Biochemist: The target is a plasmid stabilization system protein from Cyanophyceae.

Target sequence: MTNLNENINYTVVISIDAGEFFESASAILQRKLDRCFDRLKINPRNHPNIKSLKGELSGYYRYRVGDYRVIYEVNDDLKMVTVVFIAHRSKVYE

Starting minibinder: MLNLKLSPKEKEVVEMYKNYPEKVVEVMIKAVRQFGLKPDQFKWDPKKGRIDAGNYIIPVKLPGQ

Backbone model:
Amino acid sequence: MTNLNENINYTVVISIDAGEFFESASAILQRKLDRCFDRLKINPRNHPNIKSLKGELSGYYRYRVGDYRVIYEVNDDLKMVTVVFIAHRSKVYE
Amino acid sequence: MLNLKLSPKEKEVVEMYKNYPEKVVEVMIKAVRQFGLKPDQFKWDPKKGRIDAGNYIIPVKLPGQ
């Protein structure tokens, strides 16, 4: 049997600010955020919840999680996703 | 093992953490390259499955069943 637990392509790195948001979130939101992080480990670009951002956040992406947005950048050379912050959709203009 | 061209800081990470799992050290090397961290800015917590890396947290699950 081929080793199927090697479908992860990216390392997800979380800022202290995003980590604090995660720790203060409800258990339901935490589970949804965990699924977001798992998805980003596999493919941080191709998903219905993902959009590239413009303006001051040009070069960043967002992943939609309910009323919240996970803001991150991607380094393909290192295969790293850096989650910079998590904020309510009203504070993130796409 | 890997015959990569590591910077002096990255070689210091390899030596400082040589008794840690290879996956953890690889993640530390990536963090040094991405963020310019110093070798002494890492804490590995295998119980929590994470690396504290300066102002970042890196969830790391070791390969296994």

Every structure and outcome discussed here is computed rather than measured.

What happens in the first trial, with Q34K and P59L?

Structural biologist: Binder Gln34, in the second helix, hydrogen-bonds to target Asn75 and touches Leu78 and Met80. Binder Pro59, in the third strand, rests against target Ile14. With both changes, the modelled interface improves greatly, making this the best design so far.

Lys34 forms a salt bridge with target Glu73 while still touching Leu78 and Met80. Leu59 contacts target Val12 and Phe37 and makes a backbone hydrogen bond with Val12. Elsewhere, binder Arg50 pairs with target Glu23, and binder Tyr56 leaves target Ser15. Leucine has the backbone NH that proline lacks, which probably extends the strand pairing, but neither change can be credited alone.

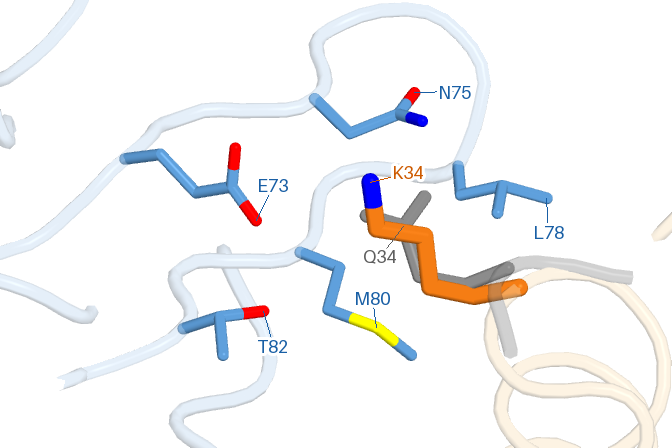
Q34K beside target Glu73, Asn75, Leu78 and Met80, with the old side chain gray, the new one orange and target residues blue. These views use one predicted model apiece and draw its polar contacts as dashes; some don't hold up in repeat predictions, and the text doesn't count them.

Biochemist: Building on that design, what does N55L do?

Structural biologist: Binder Asn55 sits in a loop, its backbone hydrogen-bonded to that of target Ile16. The variant ranks far worse and is dropped. That bond survives, but binder Lys34 loses its salt bridge to target Glu73. The local contacts do not explain the decline.

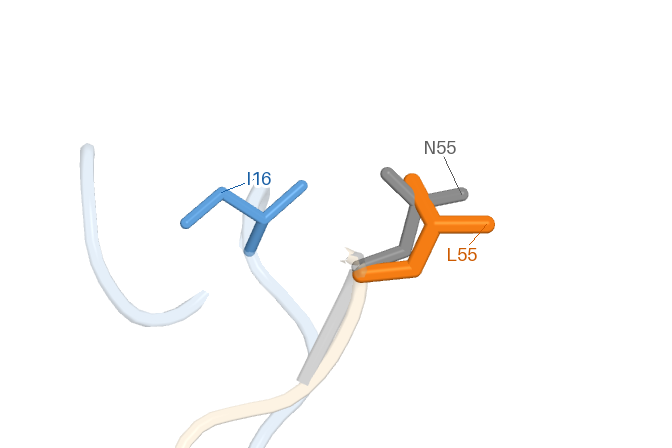
N55L next to target Ile16.

Biochemist: What about N55E with L59A?

Structural biologist: Asn55 bonds to the backbone of target Ile16, while Leu59 meets target Val12 and Phe37. The predicted effect is strongly negative, and no reliable binding arrangement emerges. Alanine may be too short to cover that hydrophobic patch, though the loop change could also contribute.

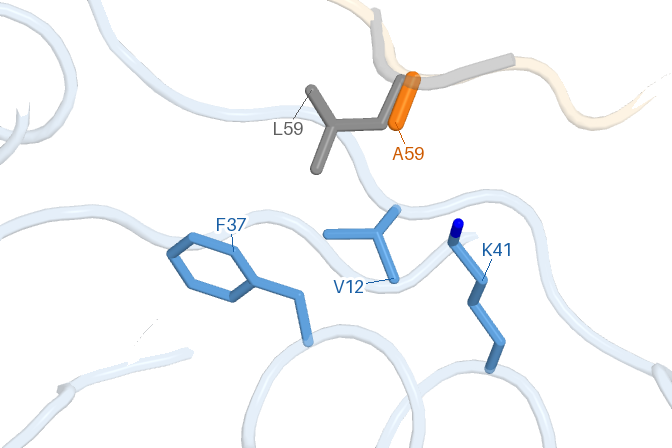
L59A near target Val12, Phe37 and Lys41.

Biochemist: How do L2K, E15K and Y56F fare together?

Structural biologist: Binder Leu2, in a loop, and Glu15, in the first helix, have no consistent target contact, while Tyr56 in the third strand touches target Val13. The combination is predicted to bind much worse. Both new lysines stay off the interface and Phe56 still touches Val13, but the bridge from binder Lys34 to target Glu73 disappears. The altered charge or the missing hydroxyl might be responsible.

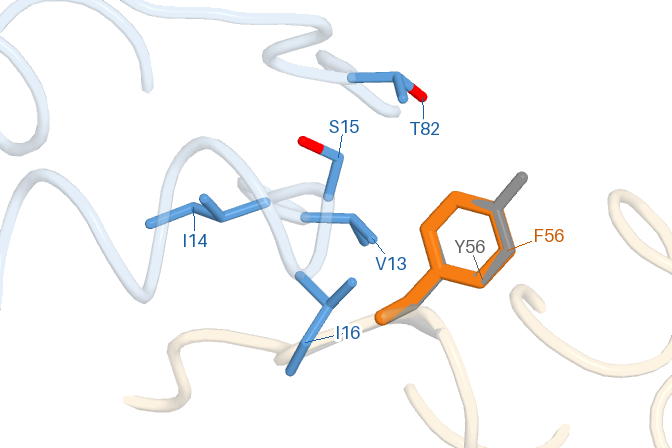
Y56F alongside target Val13, Ser15 and Thr82.

Biochemist: And K34E with F35L?

Structural biologist: Lys34 pairs with target Glu73, and its helix neighbor Phe35 lies against target Val13, Met80 and Thr82. These changes are predicted to be very damaging, leaving the binder's placement uncertain. Glutamate would plausibly repel Glu73, and leucine may fill less of the surface than the ring does.

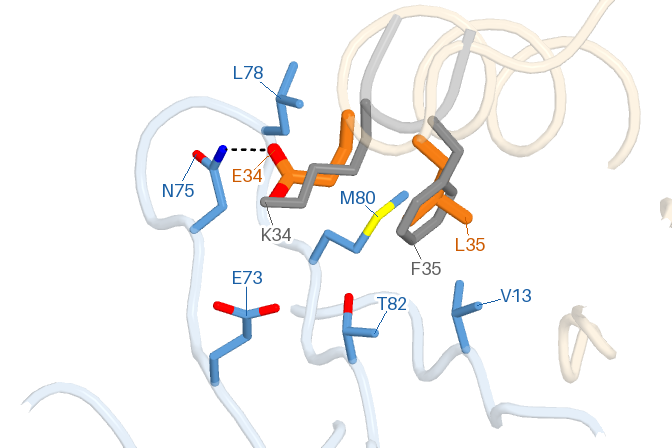
K34E and F35L among target Val13, Glu73, Met80 and Thr82.

Biochemist: What comes of R33L and L59K?

Structural biologist: Arg33, on the binder's second helix, leans on target Leu78, and Leu59 covers target Val12 and Phe37. The modelled interface deteriorates sharply, with no dependable contacts to read. Putting lysine's charge against nonpolar side chains is a likely cost, although losing the arginine may matter too.

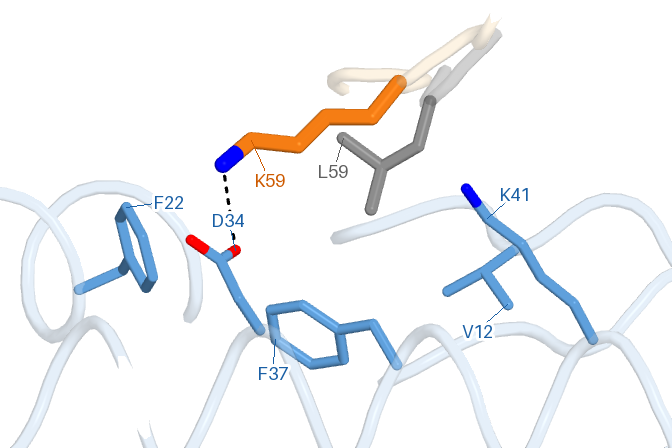
L59K with target Val12, Phe22 and Phe37.

Biochemist: Suppose the changes are F35M, R50N and N55F?

Structural biologist: Phe35 contacts target Val13, Met80 and Thr82. Arg50, in the binder's second strand, pairs with target Glu23, and Asn55 bonds to target Ile16. This trial ranks far worse and yields no trustworthy complex. It removes both an aromatic ring and a salt-bridging charge, so several causes are possible.

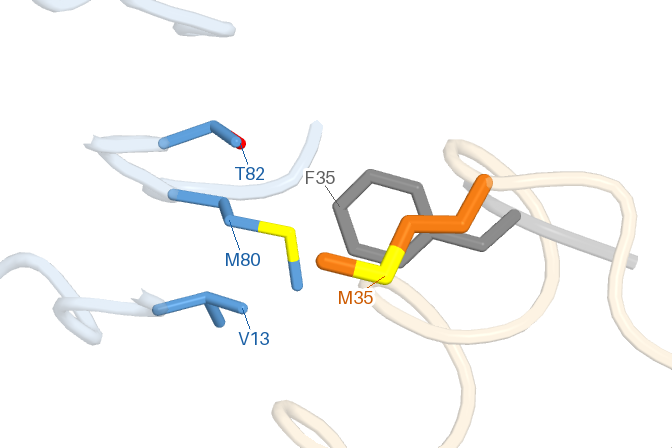
F35M, overlaid on the earlier design's pose, near target Val13, Met80 and Thr82.

Biochemist: What does F35R do by itself?

Structural biologist: It replaces the ring lying on target Val13, Met80 and Thr82. The variant is predicted to bind far worse, and where it would sit is unclear. Since this change stands alone, it suggests that the largely nonpolar patch accommodates a ring much better than a charged group that needs water or a polar partner.

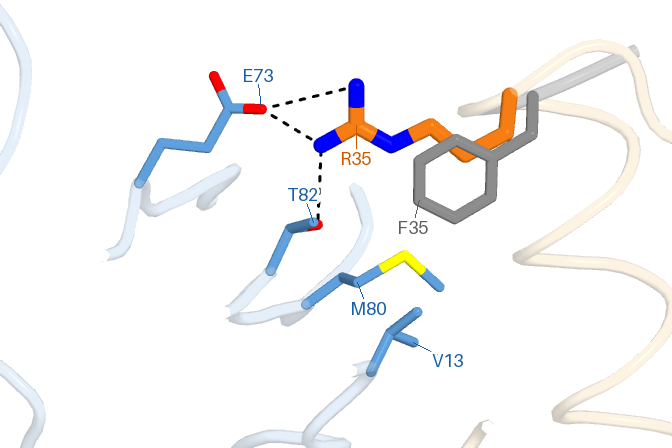
F35R beside target Val13, Glu73, Met80 and Thr82.

Biochemist: And V27A?

Structural biologist: Val27, in the binder's second helix, presses against target Thr11. The change is predicted to be advantageous, and it joins Q34K and P59L in the best design so far. Ala27 only grazes Thr11, but binder Lys30 gains hydrogen bonds to target Thr11 and the backbone of target Lys79. The smaller side chain seems to make room for the lysine one helical turn away.

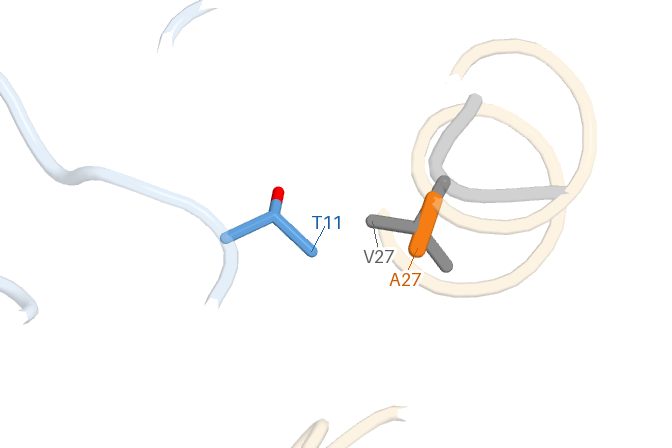
V27A next to target Thr11.

Biochemist: From there, what happens with K30E and N55R?

Structural biologist: Lys30 now hydrogen-bonds to target Thr11 and the backbones of Leu78 and Lys79, and lies along Leu78 and Met80. Binder Asn55 bonds to target Ile16. The predicted effect is heavily negative, with no settled binding position. Glutamate cannot donate hydrogen bonds to backbone carbonyls as lysine can, which may explain it, but Arg55's share is unknown.

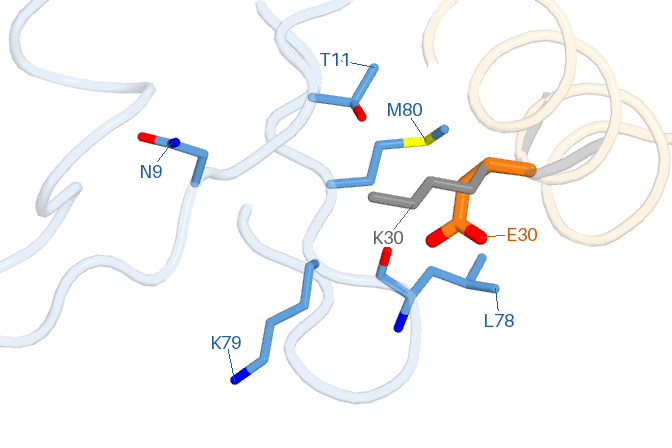
K30E, superimposed on the earlier design's pose, with target Thr11, Leu78, Lys79 and Met80.

Biochemist: How about R50K with I57K?

Structural biologist: Arg50 pairs with target Glu23. Ile57, in the binder's third strand, makes a backbone hydrogen bond with target Ile14 and nestles against Ile14 and Ile16. The modelled interface deteriorates greatly. Lys57 keeps the backbone bond but trades the hydrophobic contacts for a salt bridge to Glu23, which Lys50 hardly reaches. Binder Lys61 also pairs with target Asp38, and binder Tyr56 touches target Ser15. Apparently these gains cannot replace the isoleucine packing and arginine pairing.

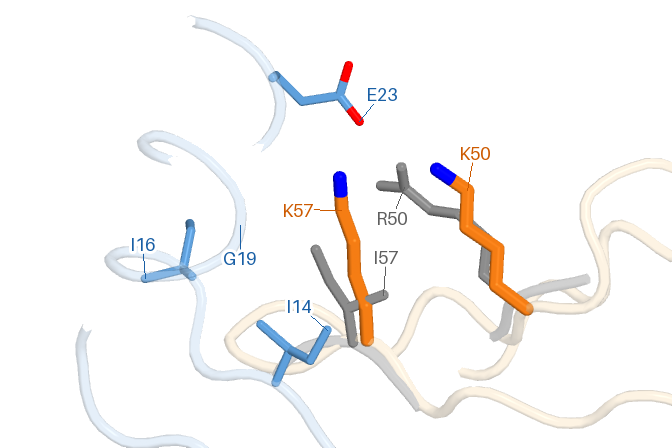
I57K and R50K near target Ile14, Ile16 and Glu23.

Biochemist: What is the result of K34F and N55Y?

Structural biologist: Lys34 engages target Glu73, Leu78 and Met80, and Asn55 bonds to target Ile16. The pair is predicted to be highly damaging, and the complex is too uncertain to describe. Phenylalanine cannot form the salt bridge, and either new ring might fit poorly.

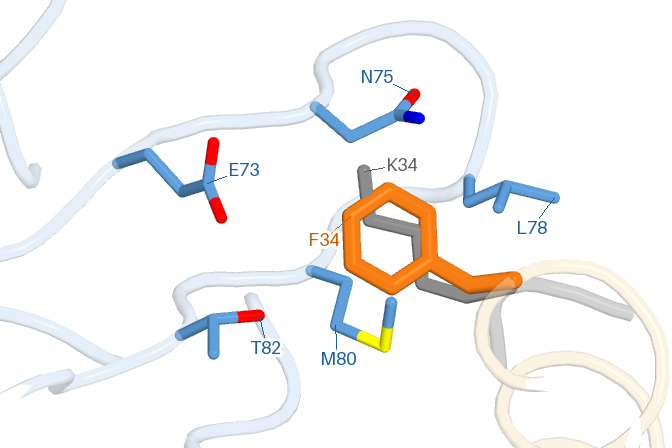
K34F among target Glu73, Asn75, Leu78 and Met80.

Biochemist: What about K23E, I51V and N55E?

Structural biologist: Binder Lys23, in the second helix, and Ile51, in the second strand, make no lasting contact with the target, while Asn55 has its backbone bond to target Ile16. This variant ranks better, so all three changes enter the best design so far. Glu55 keeps that bond, and binder Glu23 and Val51 remain off the interface. The contacts do not explain the gain, which might reflect overall charge or internal packing. It does make L59A the likelier culprit in the earlier trial containing N55E.

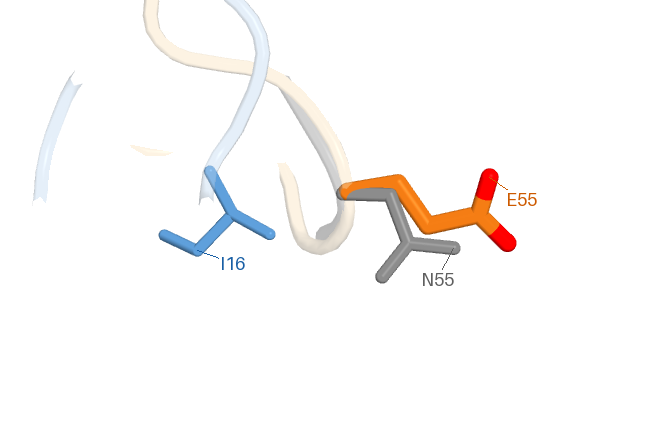
N55E beside target Ile16.

Biochemist: On that background, what do A31D, R33E and F35L do?

Structural biologist: All lie in the binder's second helix. Ala31 brushes target Met80, Arg33 touches target Leu78, and Phe35 covers target Met80 and Thr82. The design is predicted to bind much worse, without a well-defined orientation. Adding acids beside a hydrophobic surface while removing the ring probably undermines this face of the helix.

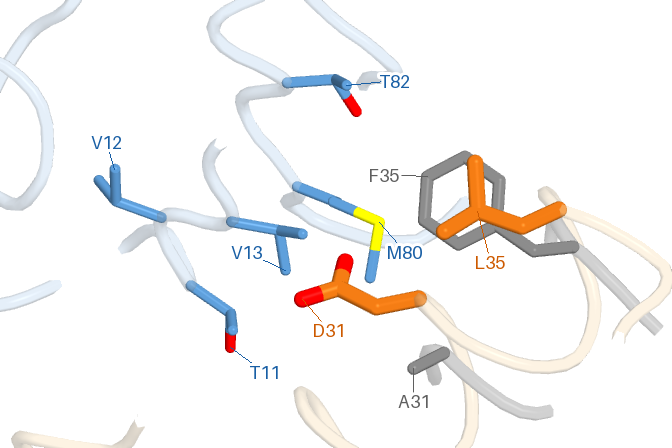
F35L and A31D, placed on the earlier design's pose, near target Val13, Met80 and Thr82.

Biochemist: And K30S with L59F?

Structural biologist: Lys30 hydrogen-bonds to target Thr11, Leu78 and Lys79, while Leu59 fits against target Val12, Ile14 and Phe37. The result ranks far worse, and no convincing docked structure appears. Serine is probably too short to span the lysine's partners, and phenylalanine may crowd the leucine's site, but their effects cannot be separated.

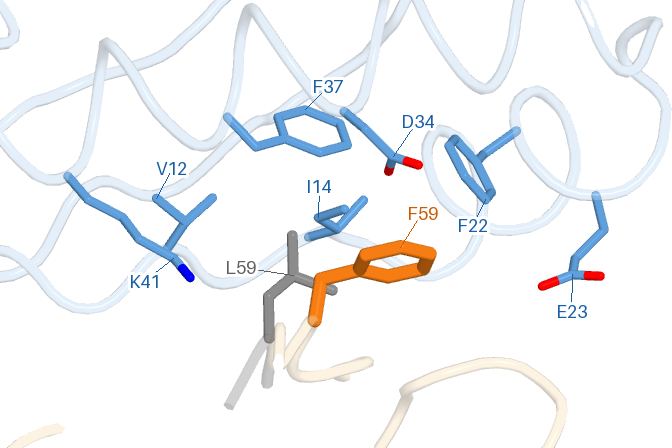
L59F with target Val12, Ile14, Phe22 and Phe37.

Biochemist: What does I58Y do?

Structural biologist: Ile58, in the binder's third strand, sits against target Val13. The predicted effect is strongly negative. Tyr58 still touches Val13, but binder Tyr56 shifts from target Val13 to Ser15, and binder Leu59 loses its packing against target Val12. The larger ring seems to disturb its neighbors, at a cost that a new salt bridge from binder Lys61 to target Asp38 does not repay.

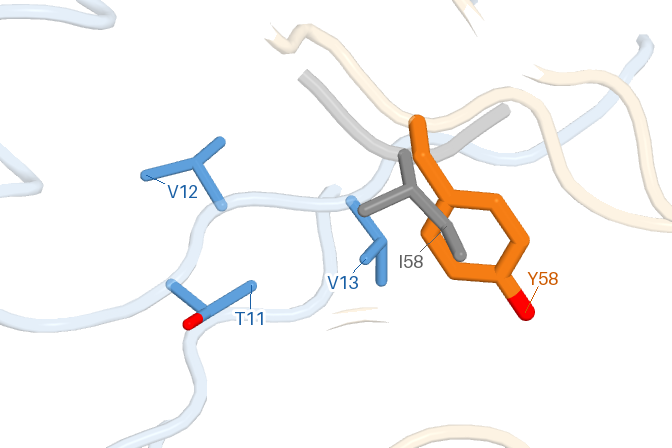
I58Y alongside target Thr11, Val12 and Val13.

Biochemist: How do F35I and E55S turn out?

Structural biologist: Phe35 rests on target Met80 and Thr82, and Glu55 bonds to the backbone of target Ile16. Together the changes are predicted to be severely damaging, with no clear binding mode. Branched isoleucine may not reproduce the ring's reach, though losing the glutamate could also count.

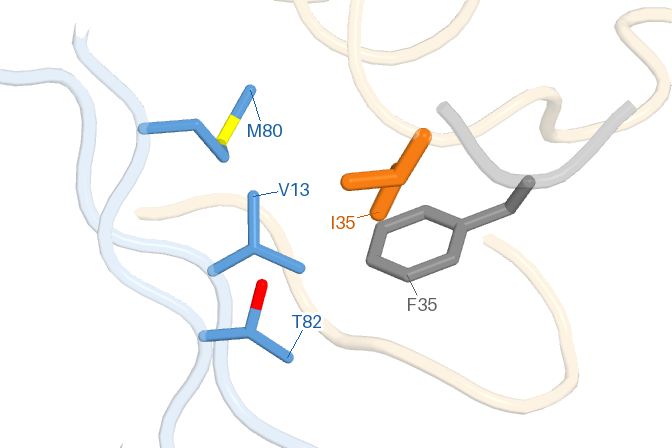
F35I near target Val13, Met80 and Thr82.

Biochemist: Which design is best overall?

Structural biologist: The one carrying K23E, V27A, Q34K, I51V, N55E and P59L. It ranks far better than the start, and its interface is predicted with confidence.

Final sequence: MLNLKLSPKEKEVVEMYKNYPEEVVEAMIKAVRKFGLKPDQFKWDPKKGRVDAGEYIILVKLPGQ

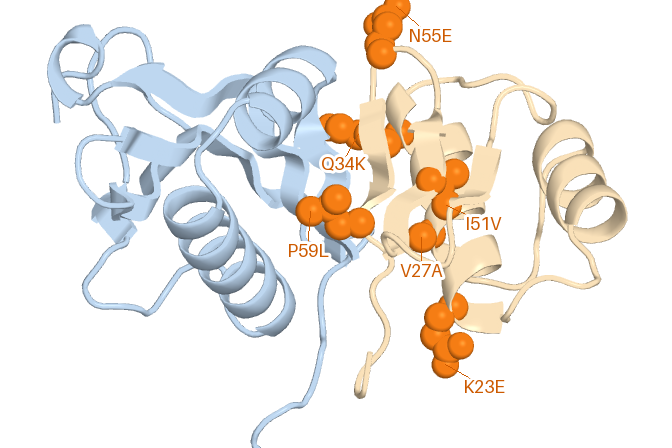
The whole final complex, with the target pale blue, the binder pale orange and side chains that differ from the start as orange spheres.

Biochemist: So what does this target want from a binder?

Structural biologist: The predictions favor backbone pairing from binder positions 55, 57 and 59 to target Ile16, Ile14 and Val12, supported by hydrophobic side chains. Binder Ile57 covers target Ile14 and Ile16, Tyr56 and Ile58 of the binder meet target Val13, and binder Leu59 reaches target Val12, Ile14 and Phe37. Position 55 accepts asparagine or glutamate, whereas leucine fares poorly.

On the binder's helix, they favor a small residue at 27, lysine at 30 for hydrogen bonds to target Thr11, Leu78 and Lys79, and phenylalanine at 35 over target Met80 and Thr82. Binder Arg33 and Lys34 lay their long side chains against target Leu78, although the lysine's bridge to target Glu73 is not a steady feature of the final model. Binder Arg50 supplies a salt bridge to target Glu23.

The predictions argue most directly against arginine at 35 and a bulky tyrosine at 58. Combined changes also caution against acids at 30, 31, 33 or 34, other replacements for Phe35 or Leu59, and giving up hydrophobic packing at 57 for a salt bridge.